# An antibody Fv against restriction endonuclease subunit S

The starting design was an antibody Fv modelled against a bacterial restriction endonuclease subunit S, possibly a single domain of it.

Target sequence: MNVENDWEQRKLGELVGIYDGVHQTPDYQDSGIMFLSVENIATLKSEKYISEAAFERDYKVYPEKGDILMTRIGDVGTTNVVETAEKVAFYVSLALLKPNGIDSYFLSNAMKTNPFLKGLRERTLVTAIPQKINKDEIGKIDIFITNNDEEQKKIGAYFHNLDNLITLHQRQHKLHLNMLL

Starting design: VH: DVQLQESGPSLVKPSQTLSLTCSVTGDSIKDEIWSWIRKFPGNRLEYMGYVYTPDDYNYNPSLKSRISITRDTSKNQYYLDLNSVTTEDTATYYCANLNKAYWGQGTLVTVSA VL: DIVLTQSPATLSVTPGNSVSLSCRASQSVGDYLHWYQQKSHESPRLLIKYASTLLSGIPSRFSGSGSGTDFTLSINSVETEDFGMYFCQQNSGNTLTFGGGTKLEIK

Both CDR3 loops gripped the target's Leu125–Ile129 stretch, largely through hydrogen bonds to its backbone. Heavy-chain CDR1 met the target's His23, Arg72 and Lys132, heavy-chain CDR2 reached Thr25, Ile73, Tyr91 and Val92, and light-chain CDR1 and CDR2 flanked Arg121. Numbering is sequential along each chain.

All structures and outcomes here were computed, and no affinity was measured. Each step was made from, and compared with, the best design so far, called the working design.

## Step 1. Light-chain p.Asp31Trp

Light-chain Asp31 formed a salt bridge with the target's Arg121. Replacing it with tryptophan was predicted to be strongly deleterious. The variant could not be placed reliably; the large ring may have fitted poorly where a small acid had sat.

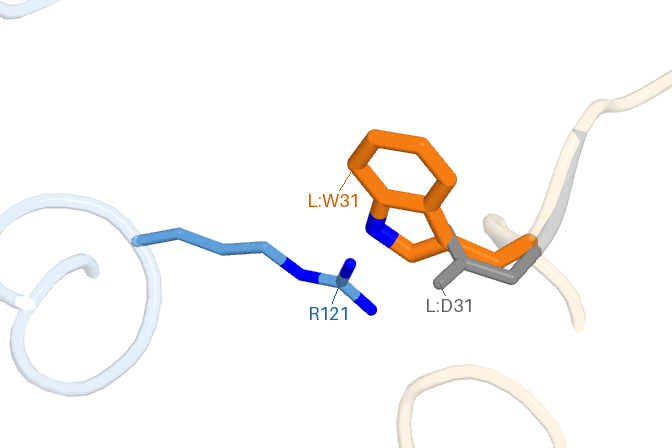
Light-chain p.Asp31Trp overlaid on the earlier pose beside Arg121, with the old side chain gray, the new one orange and target residues blue. These views use one predicted model apiece and draw its polar contacts as dashes; the description keeps to bonds found in a majority of the models.

## Step 2. Heavy-chain p.Asn99Pro

Heavy-chain Asn99 lay against the target's Leu125 and Ala128 and hydrogen-bonded to the backbone of Val126, Thr127 and Ala128. The proline variant ranked far worse, and its position was uncertain. Proline cannot donate hydrogen bonds, so it probably dismantled this network.

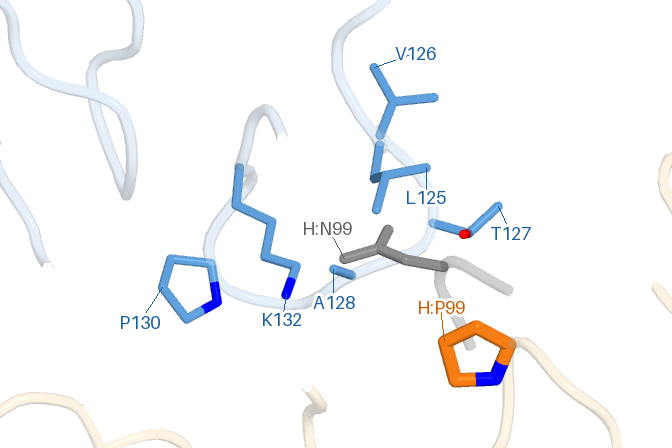
Heavy-chain p.Asn99Pro with target residues Leu125–Ala128.

## Step 3. Heavy-chain p.Tyr52Phe

Heavy-chain Tyr52 rested on the target's Ile73 and Val92. Phenylalanine was expected to reduce affinity, and no dependable pose emerged. Only a hydroxyl was removed, suggesting that a polar group on the ring mattered, although the starting contacts did not show why.

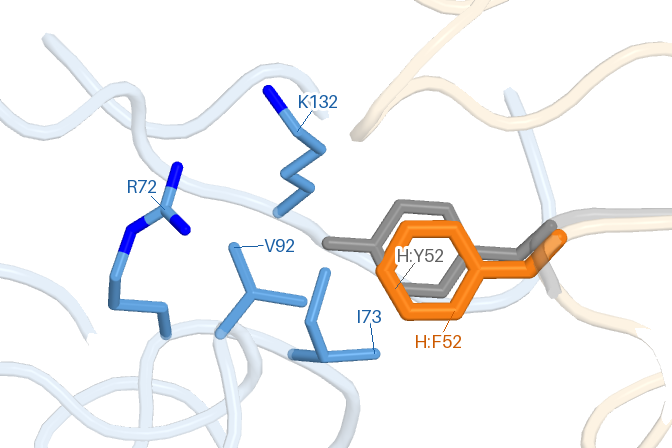
Heavy-chain p.Tyr52Phe overlaid on the earlier pose near target Ile73 and Val92.

## Step 4. Heavy-chain p.Tyr52Phe and p.Thr53Ser, light-chain p.Tyr32Val

Besides Tyr52, this step altered heavy-chain Thr53, hydrogen-bonded to the target's Tyr91, and light-chain Tyr32, which leaned on its Gln131. The combination was predicted to be harmful. Its geometry was unresolved, and since p.Tyr52Phe alone had ranked worse, neither companion could be judged.

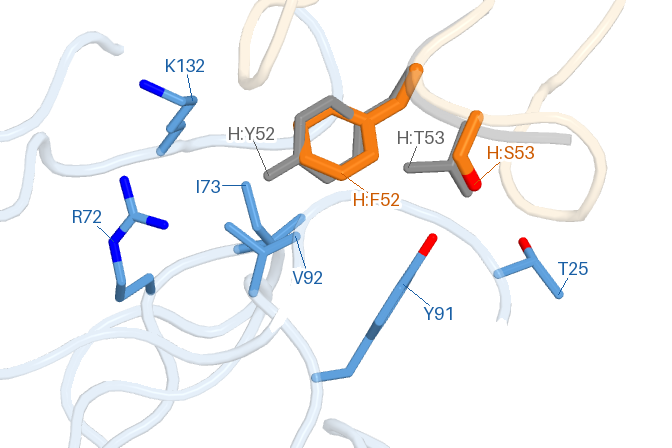
Heavy-chain p.Tyr52Phe and p.Thr53Ser overlaid on the earlier pose near target Ile73, Tyr91 and Val92.

## Step 5. Heavy-chain p.Glu32Tyr, light-chain p.Asp31Tyr and p.Thr95Tyr

Heavy-chain Glu32 grazed the target's Lys132 and Asn134, light-chain Asp31 paired with Arg121, and light-chain Thr95 brushed Ile129. Tyrosines at these positions ranked far worse, without a trustworthy pose. The result echoed the aromatic substitution in step 1, but any of the added rings might have crowded the interface.

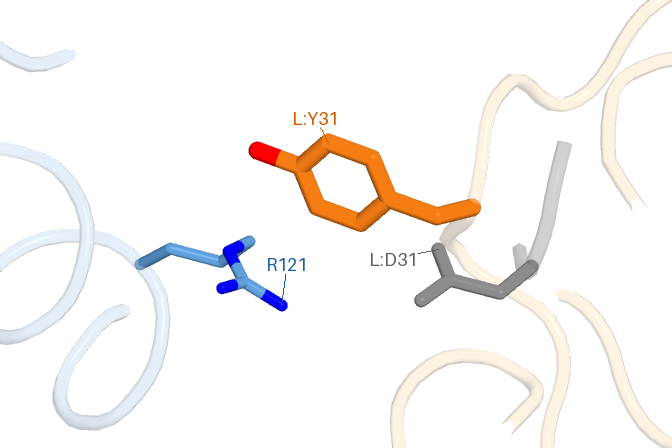
Light-chain p.Asp31Tyr beside target Arg121.

## Step 6. Heavy-chain p.Tyr52Asn and p.Leu98Met, light-chain p.Asn91Tyr

Heavy-chain Tyr52 covered the target's Ile73 and Val92. Heavy-chain Leu98 touched Ala128 and made a backbone hydrogen bond to Thr127, while light-chain Asn91 lay against both and bonded to the Val126 and Ala128 backbone. These mutations were expected to reduce affinity sharply. Placement was unreliable; losing either the ring or the asparagine's bonds could have contributed.

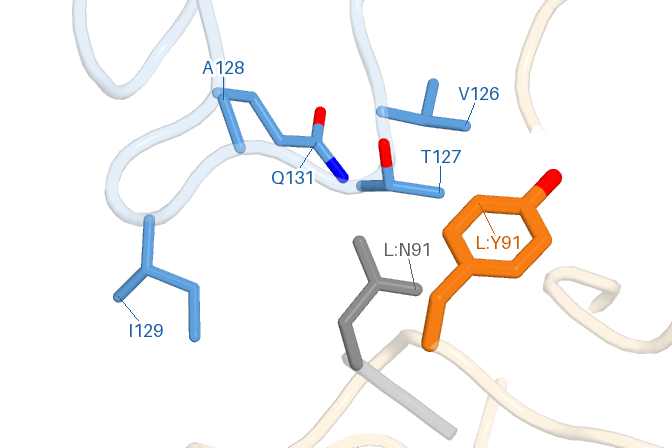
Light-chain p.Asn91Tyr with target residues Val126–Ile129.

## Step 7. Heavy-chain p.Asp31Val

Heavy-chain Asp31 touched the target's His23, formed salt bridges with Arg72 and Lys132, and made a backbone hydrogen bond to Lys132. Valine was predicted to be neutral, so the working design stayed unchanged.

The pose shifted, leaving Val31 only skimming the target's Leu125 and Asn134. Heavy-chain Ile33 traded Pro130 and Lys132 for Leu125 and Ala128, heavy-chain Tyr50 gained Ala128, and heavy-chain Tyr47 lost Ile129. New nonpolar contacts may have offset the lost salt bridges.

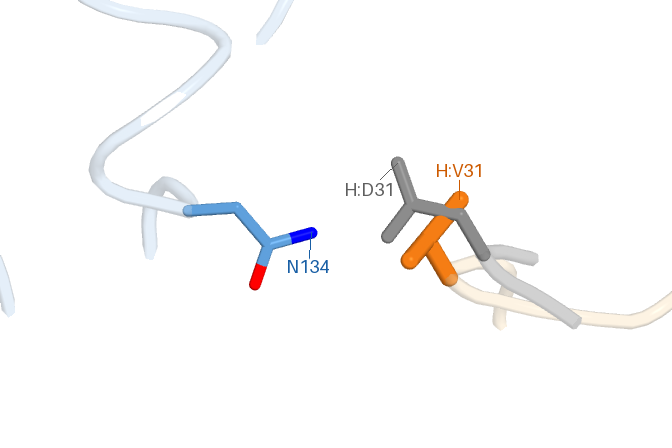
Heavy-chain p.Asp31Val near target Asn134, with the old binder overlaid on the new pose.

## Step 8. Heavy-chain p.Tyr52Phe, light-chain p.Tyr32Gly and p.Tyr50Gly

Heavy-chain Tyr52 contacted the target's Ile73 and Val92, light-chain Tyr32 its Gln131, and light-chain Tyr50 its Arg121 and Val126. The variant ranked far worse and could not be positioned with confidence. The drop exceeded that for p.Tyr52Phe alone, plausibly because the glycines stripped away contact surface and loosened the loops.

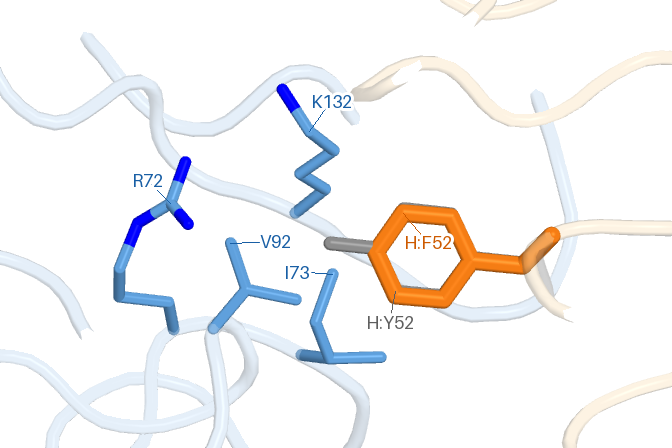
Heavy-chain p.Tyr52Phe overlaid on the earlier pose beside target Arg72, Ile73, Val92 and Lys132.

## Step 9. Heavy-chain p.Asp31Pro and p.Ile33Trp, light-chain p.Asn91Tyr

Heavy-chain Asp31 paired with the target's Arg72 and Lys132, heavy-chain Ile33 sat against Pro130 and Lys132, and light-chain Asn91 held the Val126 and Ala128 backbone. Together the mutations were predicted to be very harmful. No reliable arrangement was found. Since valine had been tolerated at 31, added bulk or proline's rigidity seemed likelier causes than lost charge.

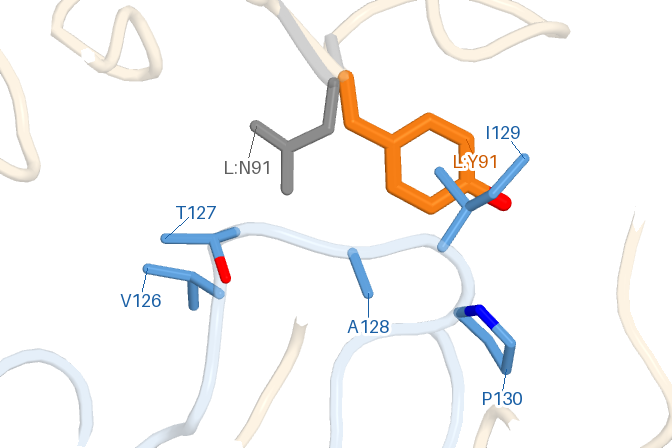
Light-chain p.Asn91Tyr overlaid on the earlier pose with target residues Val126–Pro130.

## Step 10. Heavy-chain p.Glu32Asp and p.Asp56Asn, light-chain p.Asn91Tyr

Heavy-chain Glu32 had marginal contact with the target's Lys132 and Asn134, as did heavy-chain Asp56 with Ile73; light-chain Asn91 bonded to the central loop's backbone. This set was predicted to be deleterious, and its pose remained doubtful. Tyrosine may have been too large to replace Asn91, though that mutation was never tested alone.

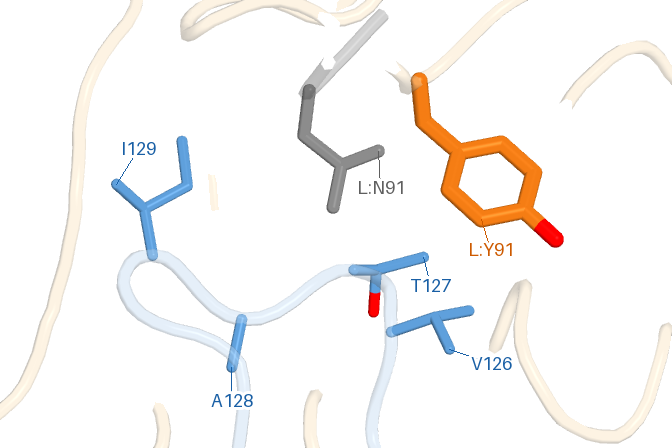
Light-chain p.Asn91Tyr beside target Val126, Thr127, Ala128 and Ile129.

## Step 11. Heavy-chain p.Ile33Glu, p.Asn99Met and p.Lys100Leu

Heavy-chain Ile33 met the target's Pro130 and Lys132, Asn99 bonded to the Val126–Ala128 backbone, and Lys100 just reached Asn134. A large fall in affinity was predicted, with no credible pose. Methionine, like proline, lacks asparagine's side-chain amide, but a charge at the nonpolar position 33 could also have been responsible.

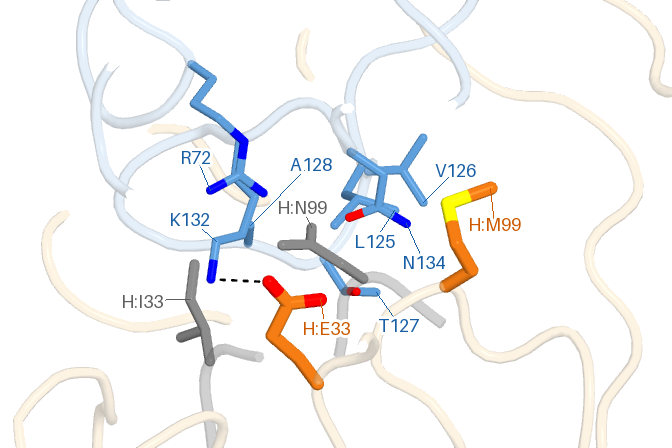
Heavy-chain p.Asn99Met and p.Ile33Glu with target Leu125–Ala128 and Lys132.

## Step 12. Heavy-chain p.Lys30Asp

Heavy-chain Lys30 made only glancing contact with the target's His23. Aspartate was predicted to be beneficial, and this variant became the working design.

Asp30 nestled against His23 and hydrogen-bonded to it, probably because a short carboxylate complements an imidazole better than a long, positive lysine does. The gain came despite losing the heavy-chain Asn99 bond to the target's Val126 backbone and the light-chain Asp31 salt bridge to Arg121.

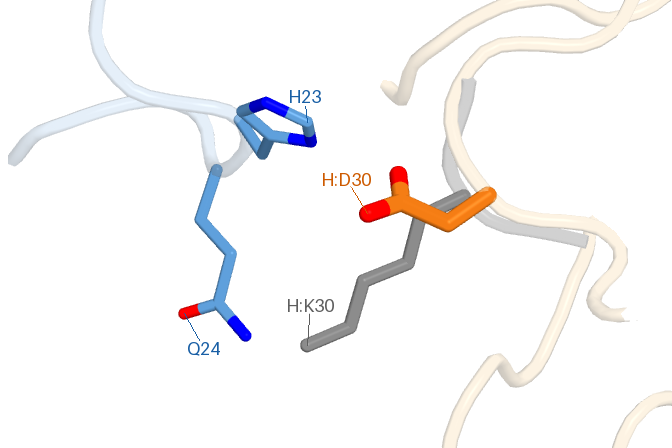
Heavy-chain p.Lys30Asp beside target His23 and Gln24.

## Step 13. Heavy-chain p.Glu32Asp

Heavy-chain Glu32 still only skirted the target's Lys132 and Asn134. Shortening it to aspartate ranked worse, and the mutation was dropped.

Asp32 kept a faint contact with Lys132 alone. The light-chain Asp31–Arg121 bridge returned, but heavy-chain Asn99 no longer rested on Ala128, nor light-chain Tyr32 on Gln131. Reach may have mattered, since the charge was unchanged.

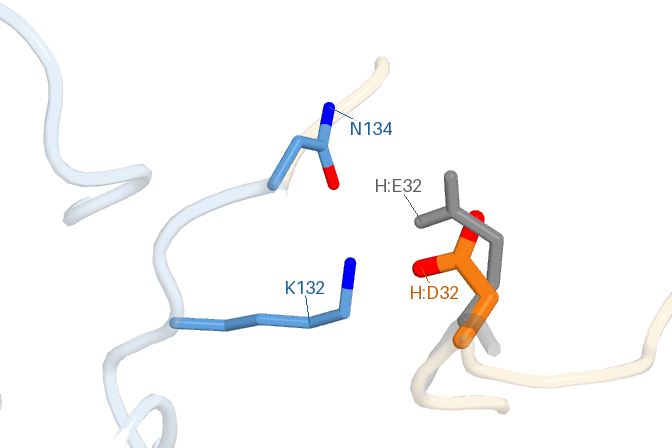
Heavy-chain p.Glu32Asp near target Lys132 and Asn134.

## Step 14. Heavy-chain p.Tyr52Trp, p.Pro54Glu and p.Leu98Pro

In the working design, heavy-chain Tyr52 rested on the target's Ile73, Pro54 grazed Thr25 and Tyr91, and Leu98 touched Ala128 with a backbone hydrogen bond to Thr127. The combination was expected to enhance affinity and was carried forward.

Trp52 spread across the target's Ile73, Val92, Ser93 and Lys132, Glu54 brushed His23 and Gln24, and Pro98 lay against Thr127. Heavy-chain Asp31 gained contact with His23 but lost its backbone bond to Lys132. Heavy-chain Glu32 bonded to Asn134 while approaching the like-charged Asp136, and heavy-chain Ile33 and Tyr47 lost Pro130 and Ile129, respectively. The broader ring, which retains a polar group, plausibly helped, but no mutation was isolated.

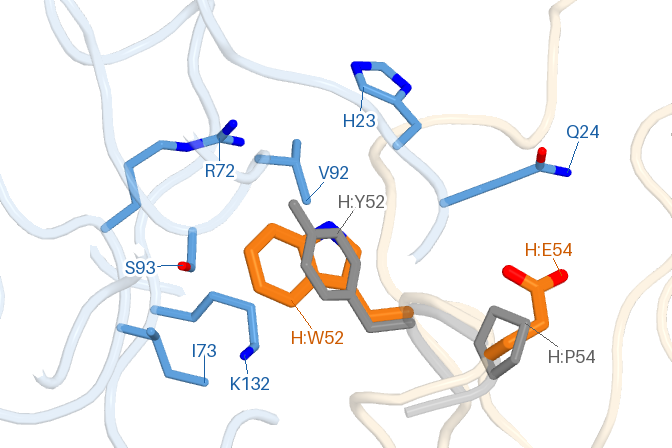
Heavy-chain p.Tyr52Trp and p.Pro54Glu near target His23, Gln24, Ile73, Val92, Ser93 and Lys132, with the old binder overlaid on the new pose.

## What the predictions favored

The best design carried heavy-chain p.Lys30Asp, p.Tyr52Trp, p.Pro54Glu and p.Leu98Pro. It ranked far better than the start, with a moderately confident predicted interface.

Final design: VH: DVQLQESGPSLVKPSQTLSLTCSVTGDSIDDEIWSWIRKFPGNRLEYMGYVWTEDDYNYNPSLKSRISITRDTSKNQYYLDLNSVTTEDTATYYCANPNKAYWGQGTLVTVSA VL: DIVLTQSPATLSVTPGNSVSLSCRASQSVGDYLHWYQQKSHESPRLLIKYASTLLSGIPSRFSGSGSGTDFTLSINSVETEDFGMYFCQQNSGNTLTFGGGTKLEIK

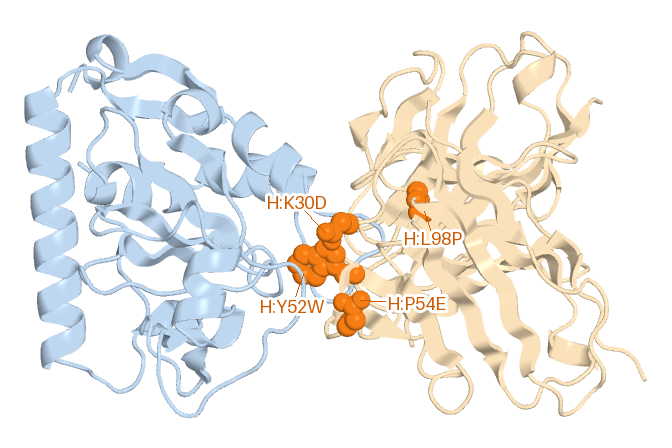
The final complex, with the target pale blue, the binder pale orange and side chains differing from the start as orange spheres.

The predictions favored compact amides at heavy-chain 99 and light-chain 91, bonding to the target's Leu125–Ala128 backbone, with nonpolar heavy-chain Ile33 and light-chain Tyr32 and Tyr50 alongside. They also favored aspartate at heavy-chain 30 facing His23, glutamate over aspartate at heavy-chain 32, and an aromatic ring with a polar group at heavy-chain 52 over Ile73 and Val92.

Salt bridges from position 31 of either chain appeared less decisive. The changes to avoid were proline at heavy-chain 99, phenylalanine at heavy-chain 52 and tryptophan at light-chain 31. On evidence from combinations only, tyrosine at light-chain 91 and glycines replacing light-chain Tyr32 and Tyr50 were also disfavored.